A minibinder for the molybdopterin synthase sulfur carrier subunit

The binder covers a face of this bacterial sulfur carrier protein made of strands and neighboring loops, with a hydrophobic middle and polar edges. The binder is 86 residues long and meets the target with its first and third helices. All structures and outcomes here are computed predictions, untested by experiment.

Target sequence: MKIKVKLYTTLEKYAKGKVLENNTIILHKDTTLQGLSHYLNIPNDNGIVFLVNDSLKDKEFGLHEGDEVKIFSFIAGG

Starting binder: DNSEESIEIIFLLMKAIAADMKINAEKVKNPKLKRKYEKYGKMFEEIIKEAKKKSGFDESSRKGLMKLAAYMIKRLDDLEELVKNQ

Computed backbone of the complex, before any changes:
């Protein structure tokens, strides 16, 4: 399953070595947003917001071929 | 459905976009682009503040907030492209 992923500024470092140059990741079918964040080693799911094809989705959302995922972090300084 | 919860998550998204704009402003070396990031960052904070005062919990309010978030994301993405072309 091939999807496009954009990680915004504070999360950009987690793309290194995992996201291809055209913002593509190859994942198992049936991968959820939670599974994607685990694959990317993004800590602390509680501060993460997901958009799939410009719609808000929760971490249980199952991804499909060609989905475009944008991931933001809203954790204020700590 | 969970309209109130979805609206709260949209506000968290808008806060994340505004925070991202401010962090990018600290990284940008071109002073003209840096000022644009800073200006949009302050504008986004005001947009969020005003939207919180006026927002209801109905589907129309949710759609309006998602349009604002999309506008904010577009501004962020456009500035990133300009930085890449420096």
């Amino acid at each position: 399953m091939k999807i496009k992923v954009k990680l915004y500024t504070t999360l950009e470092k987690y793309a290194k070595g995992k996201v291809l140059e055209n913002n593509t990741i190859i994942l198992h079918k049936d991968t959820t947003l939670q599974g994607l964040s685990h694959y990317l080693n993004i800590p602390n799911d509680n501060g993460i917001v997901f958009l799939v094809n410009d719609s808000l989705k929760d971490k249980e959302f199952g991804l499909h071929e060609g989905d475009e995922v944008k991931i933001f972090s809203f954790i204020a300084g700590g | 459905d969970n309209s109130e919860e979805s609206i709260e998550i949209i506000f968290l998204l808008m806060k994340a976009i505004a925070a991202d704009m401010k962090i990018n402003a600290e990284k940008v070396k071109n002073p003209k682009l840096k000022r644009k990031y800073e200006k949009y960052g302050k504008m986004f904070e005001e947009i969020i503040k005003e939207a919180k005062k006026k927002s209801g919990f109905d589907e129309s309010s949710r759609k309006g907030l998602m349009k604002l978030a999309a506008y904010m994301i577009k501004r962020l993405d456009d500035l990133e492209e300009l930085v890449k072309n420096q």

The target's V49, L51, L56, F72 and F74 form the hydrophobic patch, with K6, Y8 and T9 to one side. Each mutant is built on the best design so far, the current lead, and compared with it.

With A19R, in the binder's first helix, predicted binding improves. Alanine makes no steady contact, whereas arginine hydrogen-bonds to the backbone of the target's S73 and I75. Its long reach and its donor groups suit exposed backbone carbonyls, which probably outweighs the binder's D20 losing contact with the target's Y8 and T9 backbone. This mutant becomes the current lead.

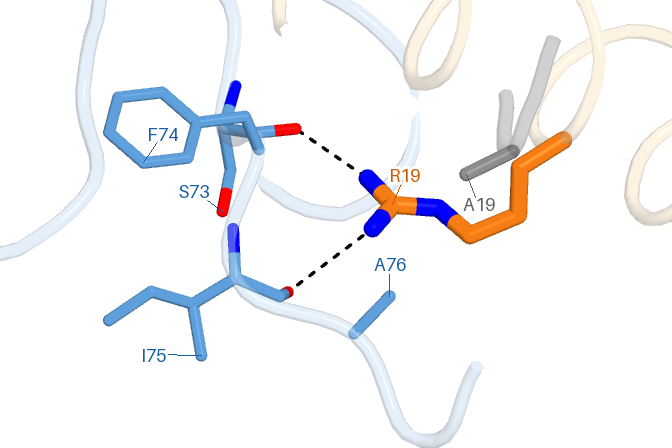
A19R beside the target's S73, F74, I75 and A76, with the old side chain gray, the new one orange and target residues blue. The close-ups each come from a single predicted structure, whose polar contacts are dashed; the description keeps to bonds found in a majority of the models.

The swap L12N, also in helix 1, brings a predicted loss in binding. Both side chains rest against the target's F74, but a polar amide is likely a poorer partner for an aromatic ring than leucine is. Leucine stays.

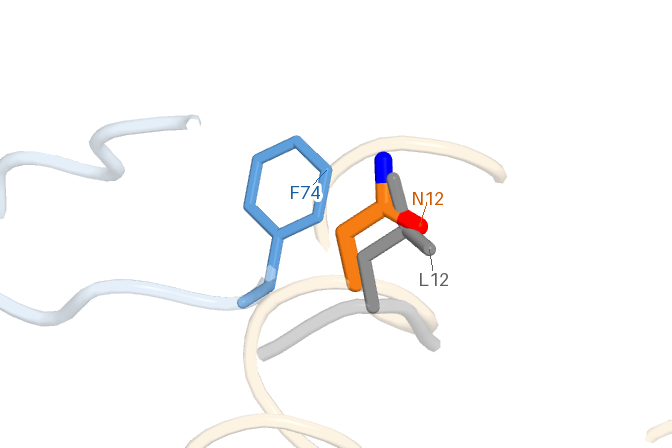
L12N next to the target's F74.

Introduced into the current lead, D77P produces a large loss in predicted binding. The aspartate, in helix 3, hydrogen-bonds to and packs against the target's Y8 and forms a salt bridge with its K70. With proline, no reliable binding arrangement emerges. Proline cannot make those polar bonds and may also distort the helix. The swap is dropped.

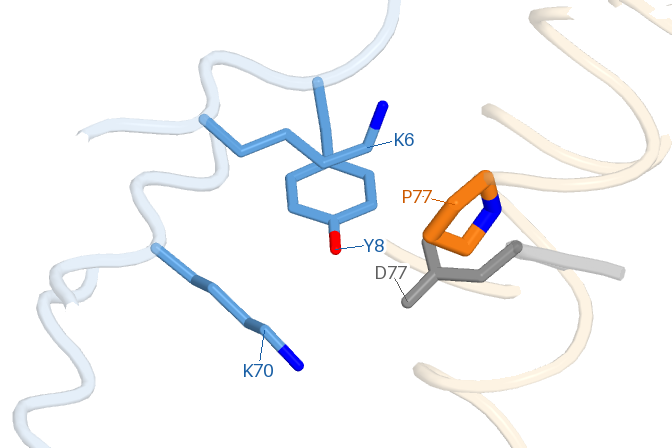
D77P overlaid on the earlier pose, near the target's K6, Y8 and K70.

I73K, in the same helix, makes the binder bind far worse in the prediction. Isoleucine lies against the target's F72, while the lysine mutant docks differently, with residue 73 on the target's V49 and F74. The original arrangement presumably cannot bury a charge there. Isoleucine is retained.

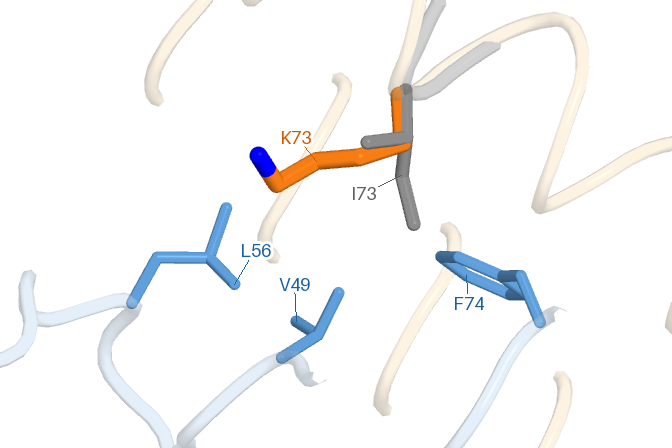
I73K near the target's V49, L56 and F74, with the old binder overlaid on the new pose.

The mutant carrying L13N and E80D is predicted to be a far weaker binder than the current lead. L13, in helix 1, sits on the target's L51 and F72, and E80, in helix 3, forms a salt bridge with its K6. The mutant has no convincing docked structure. A polar group in the hydrophobic patch and a shorter reach toward K6 could each hurt, and neither swap is kept.

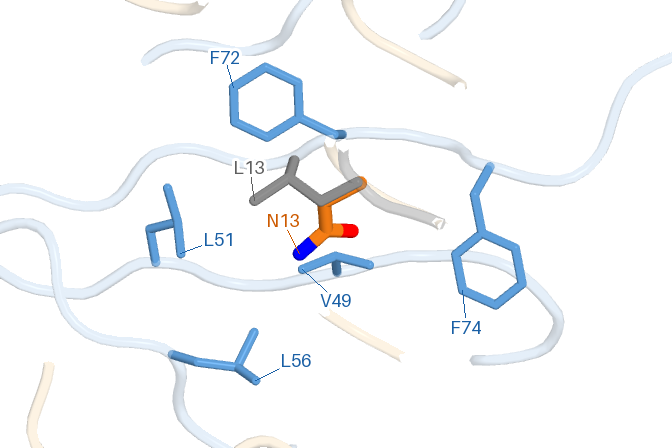
L13N overlaid on the earlier pose, among the target's V49, L51, L56, F72 and F74.

The sequence containing S6Q is expected to bind more tightly. Serine, near the start of helix 1, only grazes the target's L56, while the longer glutamine packs against it. It may cover the edge of the patch while leaving its amide in water. This mutant is now the current lead.

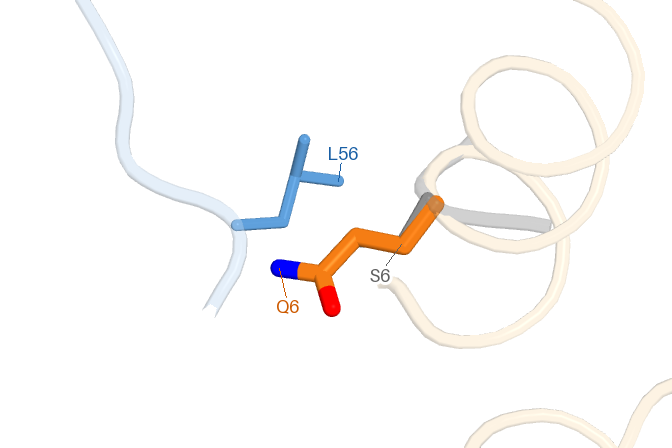
S6Q next to the target's L56.

With R19H, predicted binding suffers. Arginine's hydrogen bonds to the target's S73 and I75 vanish, and histidine merely brushes its T10 and A76, apparently too short to stand in. The binder's D20 regains its bond to the target's T9 backbone, but the current lead keeps R19.

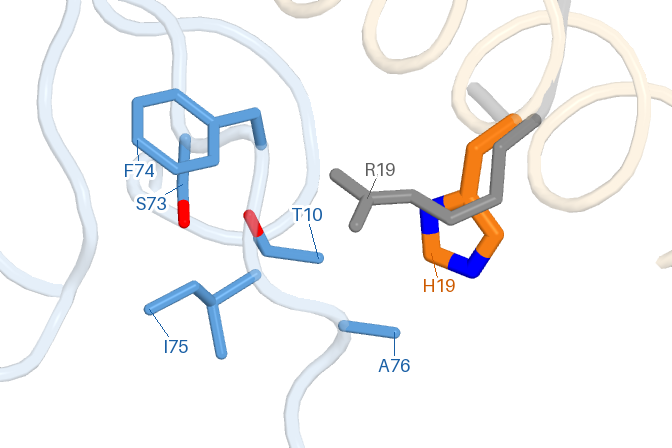
R19H near the target's T10 and S73 through A76.

Together, M21F and E80M make about no difference to computed binding. Residue 21, in helix 1, has no steady target contact either way. M80 gives up the salt bridge to the target's K6 but packs on K6 and Y8, and it removes a negative charge near the target's E12. Meanwhile the binder's D77 pairs with K6, and its N24 hydrogen-bonds to the target's T9. These changes may cancel, and the current lead stands.

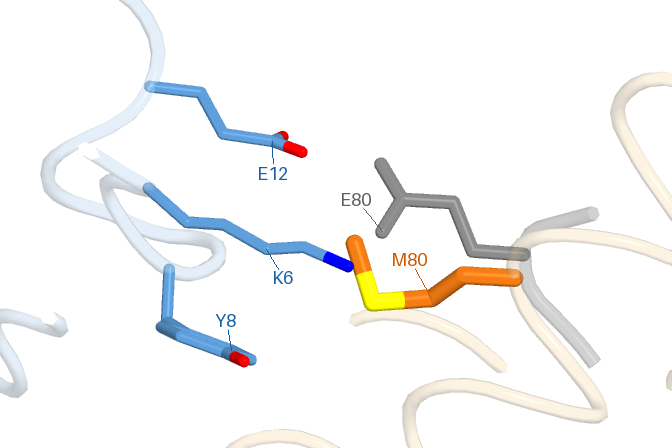
E80M near the target's K6, Y8 and E12.

Introduced into the current lead, which now carries Q6, L12N produces a loss in predicted binding. Asparagine still touches the target's F74. The binder's K27 gains a salt bridge with the target's E12 and its M66 reaches the target's L56, while its Q6 and D77 lose their packing. The same outcome in two backgrounds suggests that F74 prefers a hydrophobic neighbor, and L12 remains.

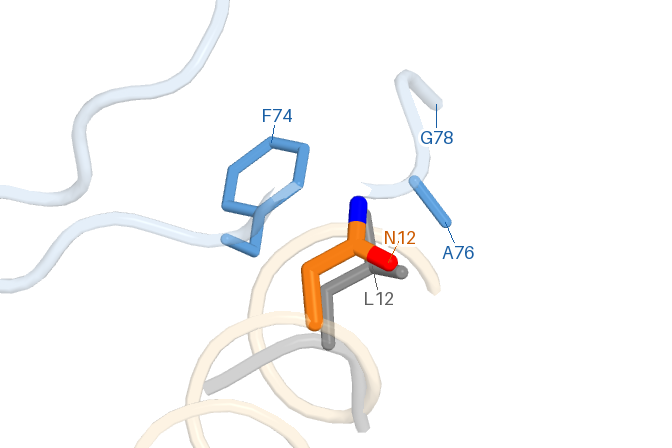
L12N near the target's F74, A76 and G78.

R19D makes the binder a worse partner in the prediction. Aspartate has no lasting contact with the target, being short and unable to donate hydrogen bonds to the backbone of S73 and I75 as arginine does. The binder's D20 again recovers its bond to the target's T9 backbone, but the swap is discarded.

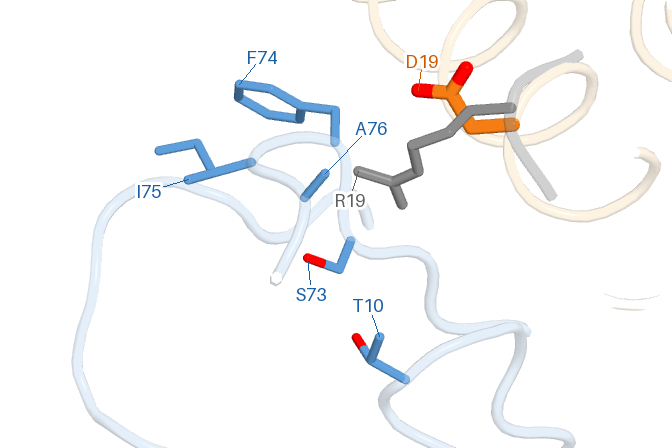
R19D near the target's T10 and S73 through A76.

The mutant with E4R in helix 1 and D78Q in helix 3 is predicted to be a stronger binder than the current lead. Neither position steadily touches the target, before or after. Elsewhere, the binder's N24 gains a hydrogen bond to the target's T9, while its D77 loses packing on Y8 and the salt bridge to K70. The contacts do not explain the gain. Both swaps make the binder less negative, which might matter, and both pass into the current lead.

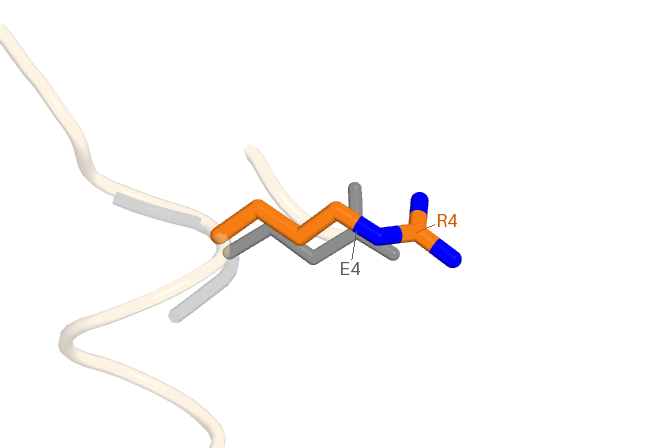
E4R, with no target residue close enough to be drawn.

The sequence containing R19Y is expected to bind more loosely. Tyrosine just skims the target's T10, and the bonds to S73 and I75 are gone. Its rigid ring probably cannot aim the hydroxyl where arginine places its donors. Arginine stays.

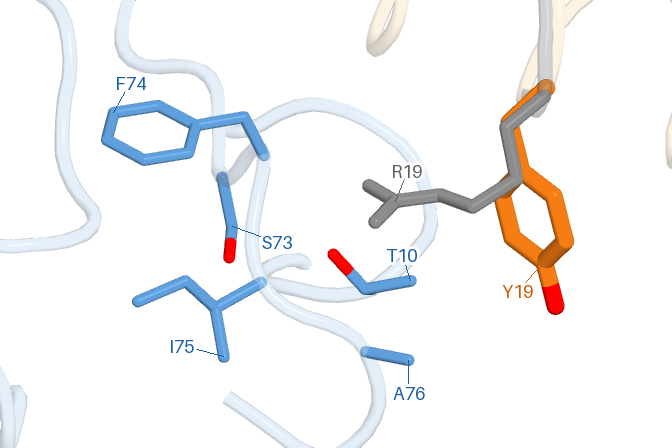
R19Y near the target's T10 and S73 through A76.

With I9Q and I73V, predicted binding suffers. In helix 1, I9 contacts the target's V49 and L56, whereas glutamine keeps only L56. V73 still meets the target's F72, though with a smaller side chain. Either swap could thin the hydrophobic packing, and although the binder's D77 regains its salt bridge to the target's K70, the pair is set aside.

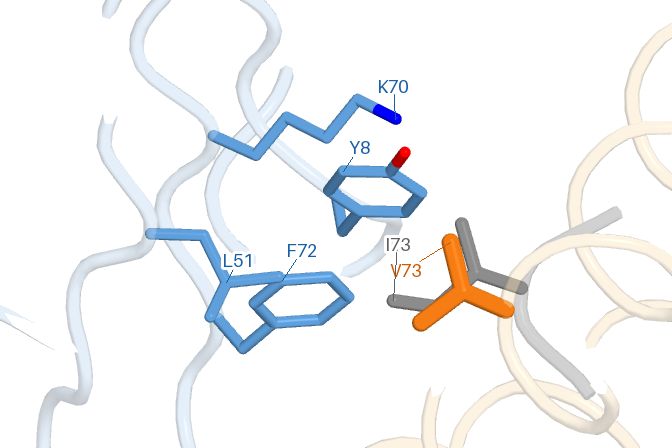
I73V near the target's Y8, L51, K70 and F72.

Pairing E5R with I9Q leaves computed binding about the same. Q9 again keeps the target's L56 and loses V49. Nearby in helix 1, E5 has no steady contact, but R5 forms a salt bridge with the target's D58. That bridge may offset a cost of I9Q, or I73V may have caused the previous loss, and these mutants cannot tell us which. The current lead is unchanged.

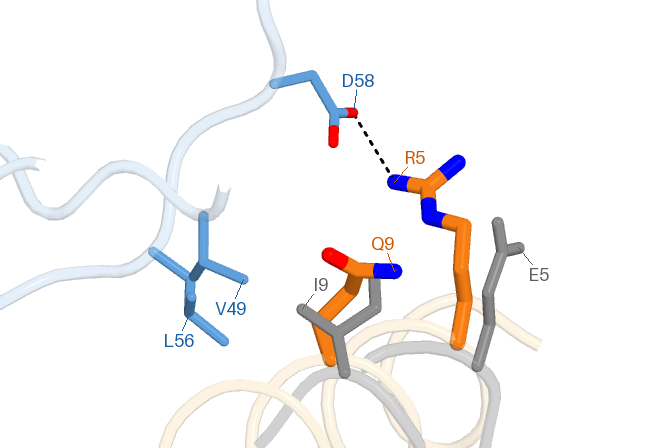
I9Q and E5R near the target's V49, L56 and D58.

Introduced into the current lead, L13K produces a large loss in predicted binding. Leucine nestles among the target's V49, L51 and F72, and with lysine no dependable complex is found. Burying a charge at the center of the patch is probably too costly, so L13 is kept.

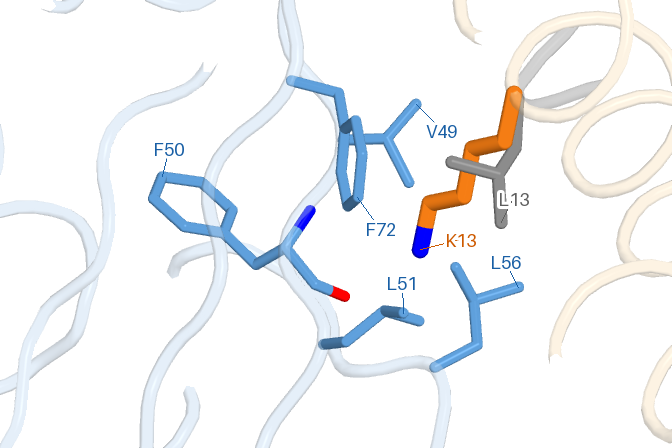
L13K overlaid on the earlier pose, among the target's V49, F50, L51, L56 and F72.

Q6F and N24Q together make the binder bind worse in the prediction. Q6 only lightly touches the target's L56 in the current lead, and phenylalanine packs against it. Q24, further along helix 1, keeps asparagine's hydrogen bond to the target's T9, but the binder's D20 loses its own. The longer amide may disturb that polar cluster, though the blame cannot be assigned to one swap. Neither is carried forward.

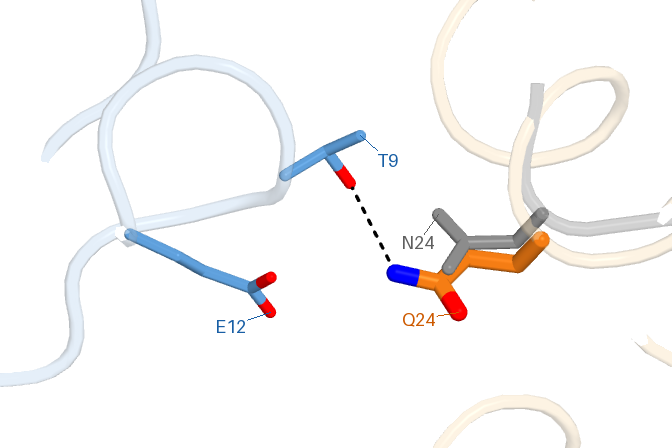
N24Q near the target's T9 and E12.

The R19F mutant is predicted to be a weaker binder than the current lead. Phenylalanine leans on the target's A76 but cannot hydrogen-bond to S73 and I75. As with histidine, aspartate and tyrosine, losing those backbone bonds is the likely cost, and R19 remains.

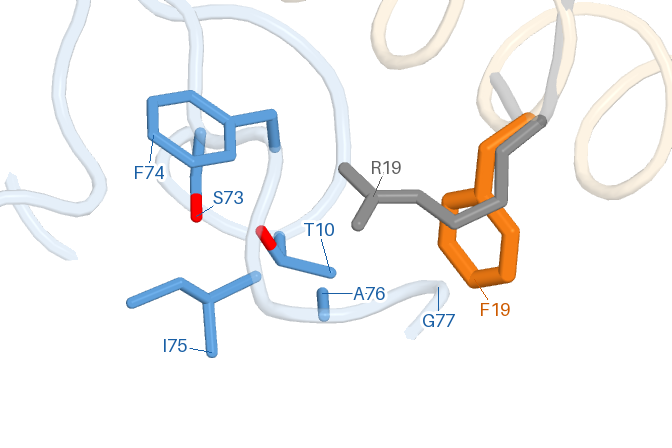
R19F near the target's T10 and S73 through G77.

The best design overall carries E4R, S6Q, A19R and D78Q. It is predicted to bind far better than the starting binder, with a confidently modelled interface.

Final binder: DNSREQIEIIFLLMKAIARDMKINAEKVKNPKLKRKYEKYGKMFEEIIKEAKKKSGFDESSRKGLMKLAAYMIKRLDQLEELVKNQ

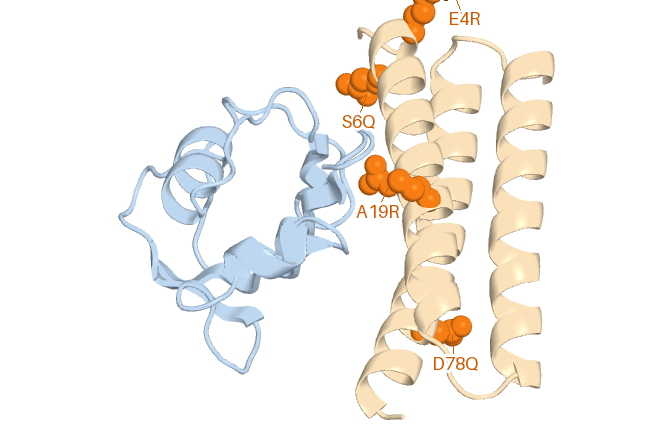
The final complex, with the target pale blue, the binder pale orange and side chains that differ from the start as orange spheres.

For this target, the predictions favor a hydrophobic center: the binder's L13 on the target's V49, L51 and F72, I73 on F72, and L12 on F74, with I9, I10, A16 and I17 completing the cover. Lysine at 13 or 73 is heavily penalized, and asparagine at 12 plainly so.

Around that center, they favor polar side chains with the right reach. Arginine at binder position 19, bonded to the target's S73 and I75 backbone, beats every alternative tried, whether small, acidic or aromatic. Glutamine is preferred to serine at 6, beside the target's L56. The binder's D20 and N24 hold the target's T9, and its D77 holds Y8 and K6, at a helical position where proline should be avoided. Position 80 appears more tolerant, while R4 and Q78 are favored as a pair for reasons the contacts leave open.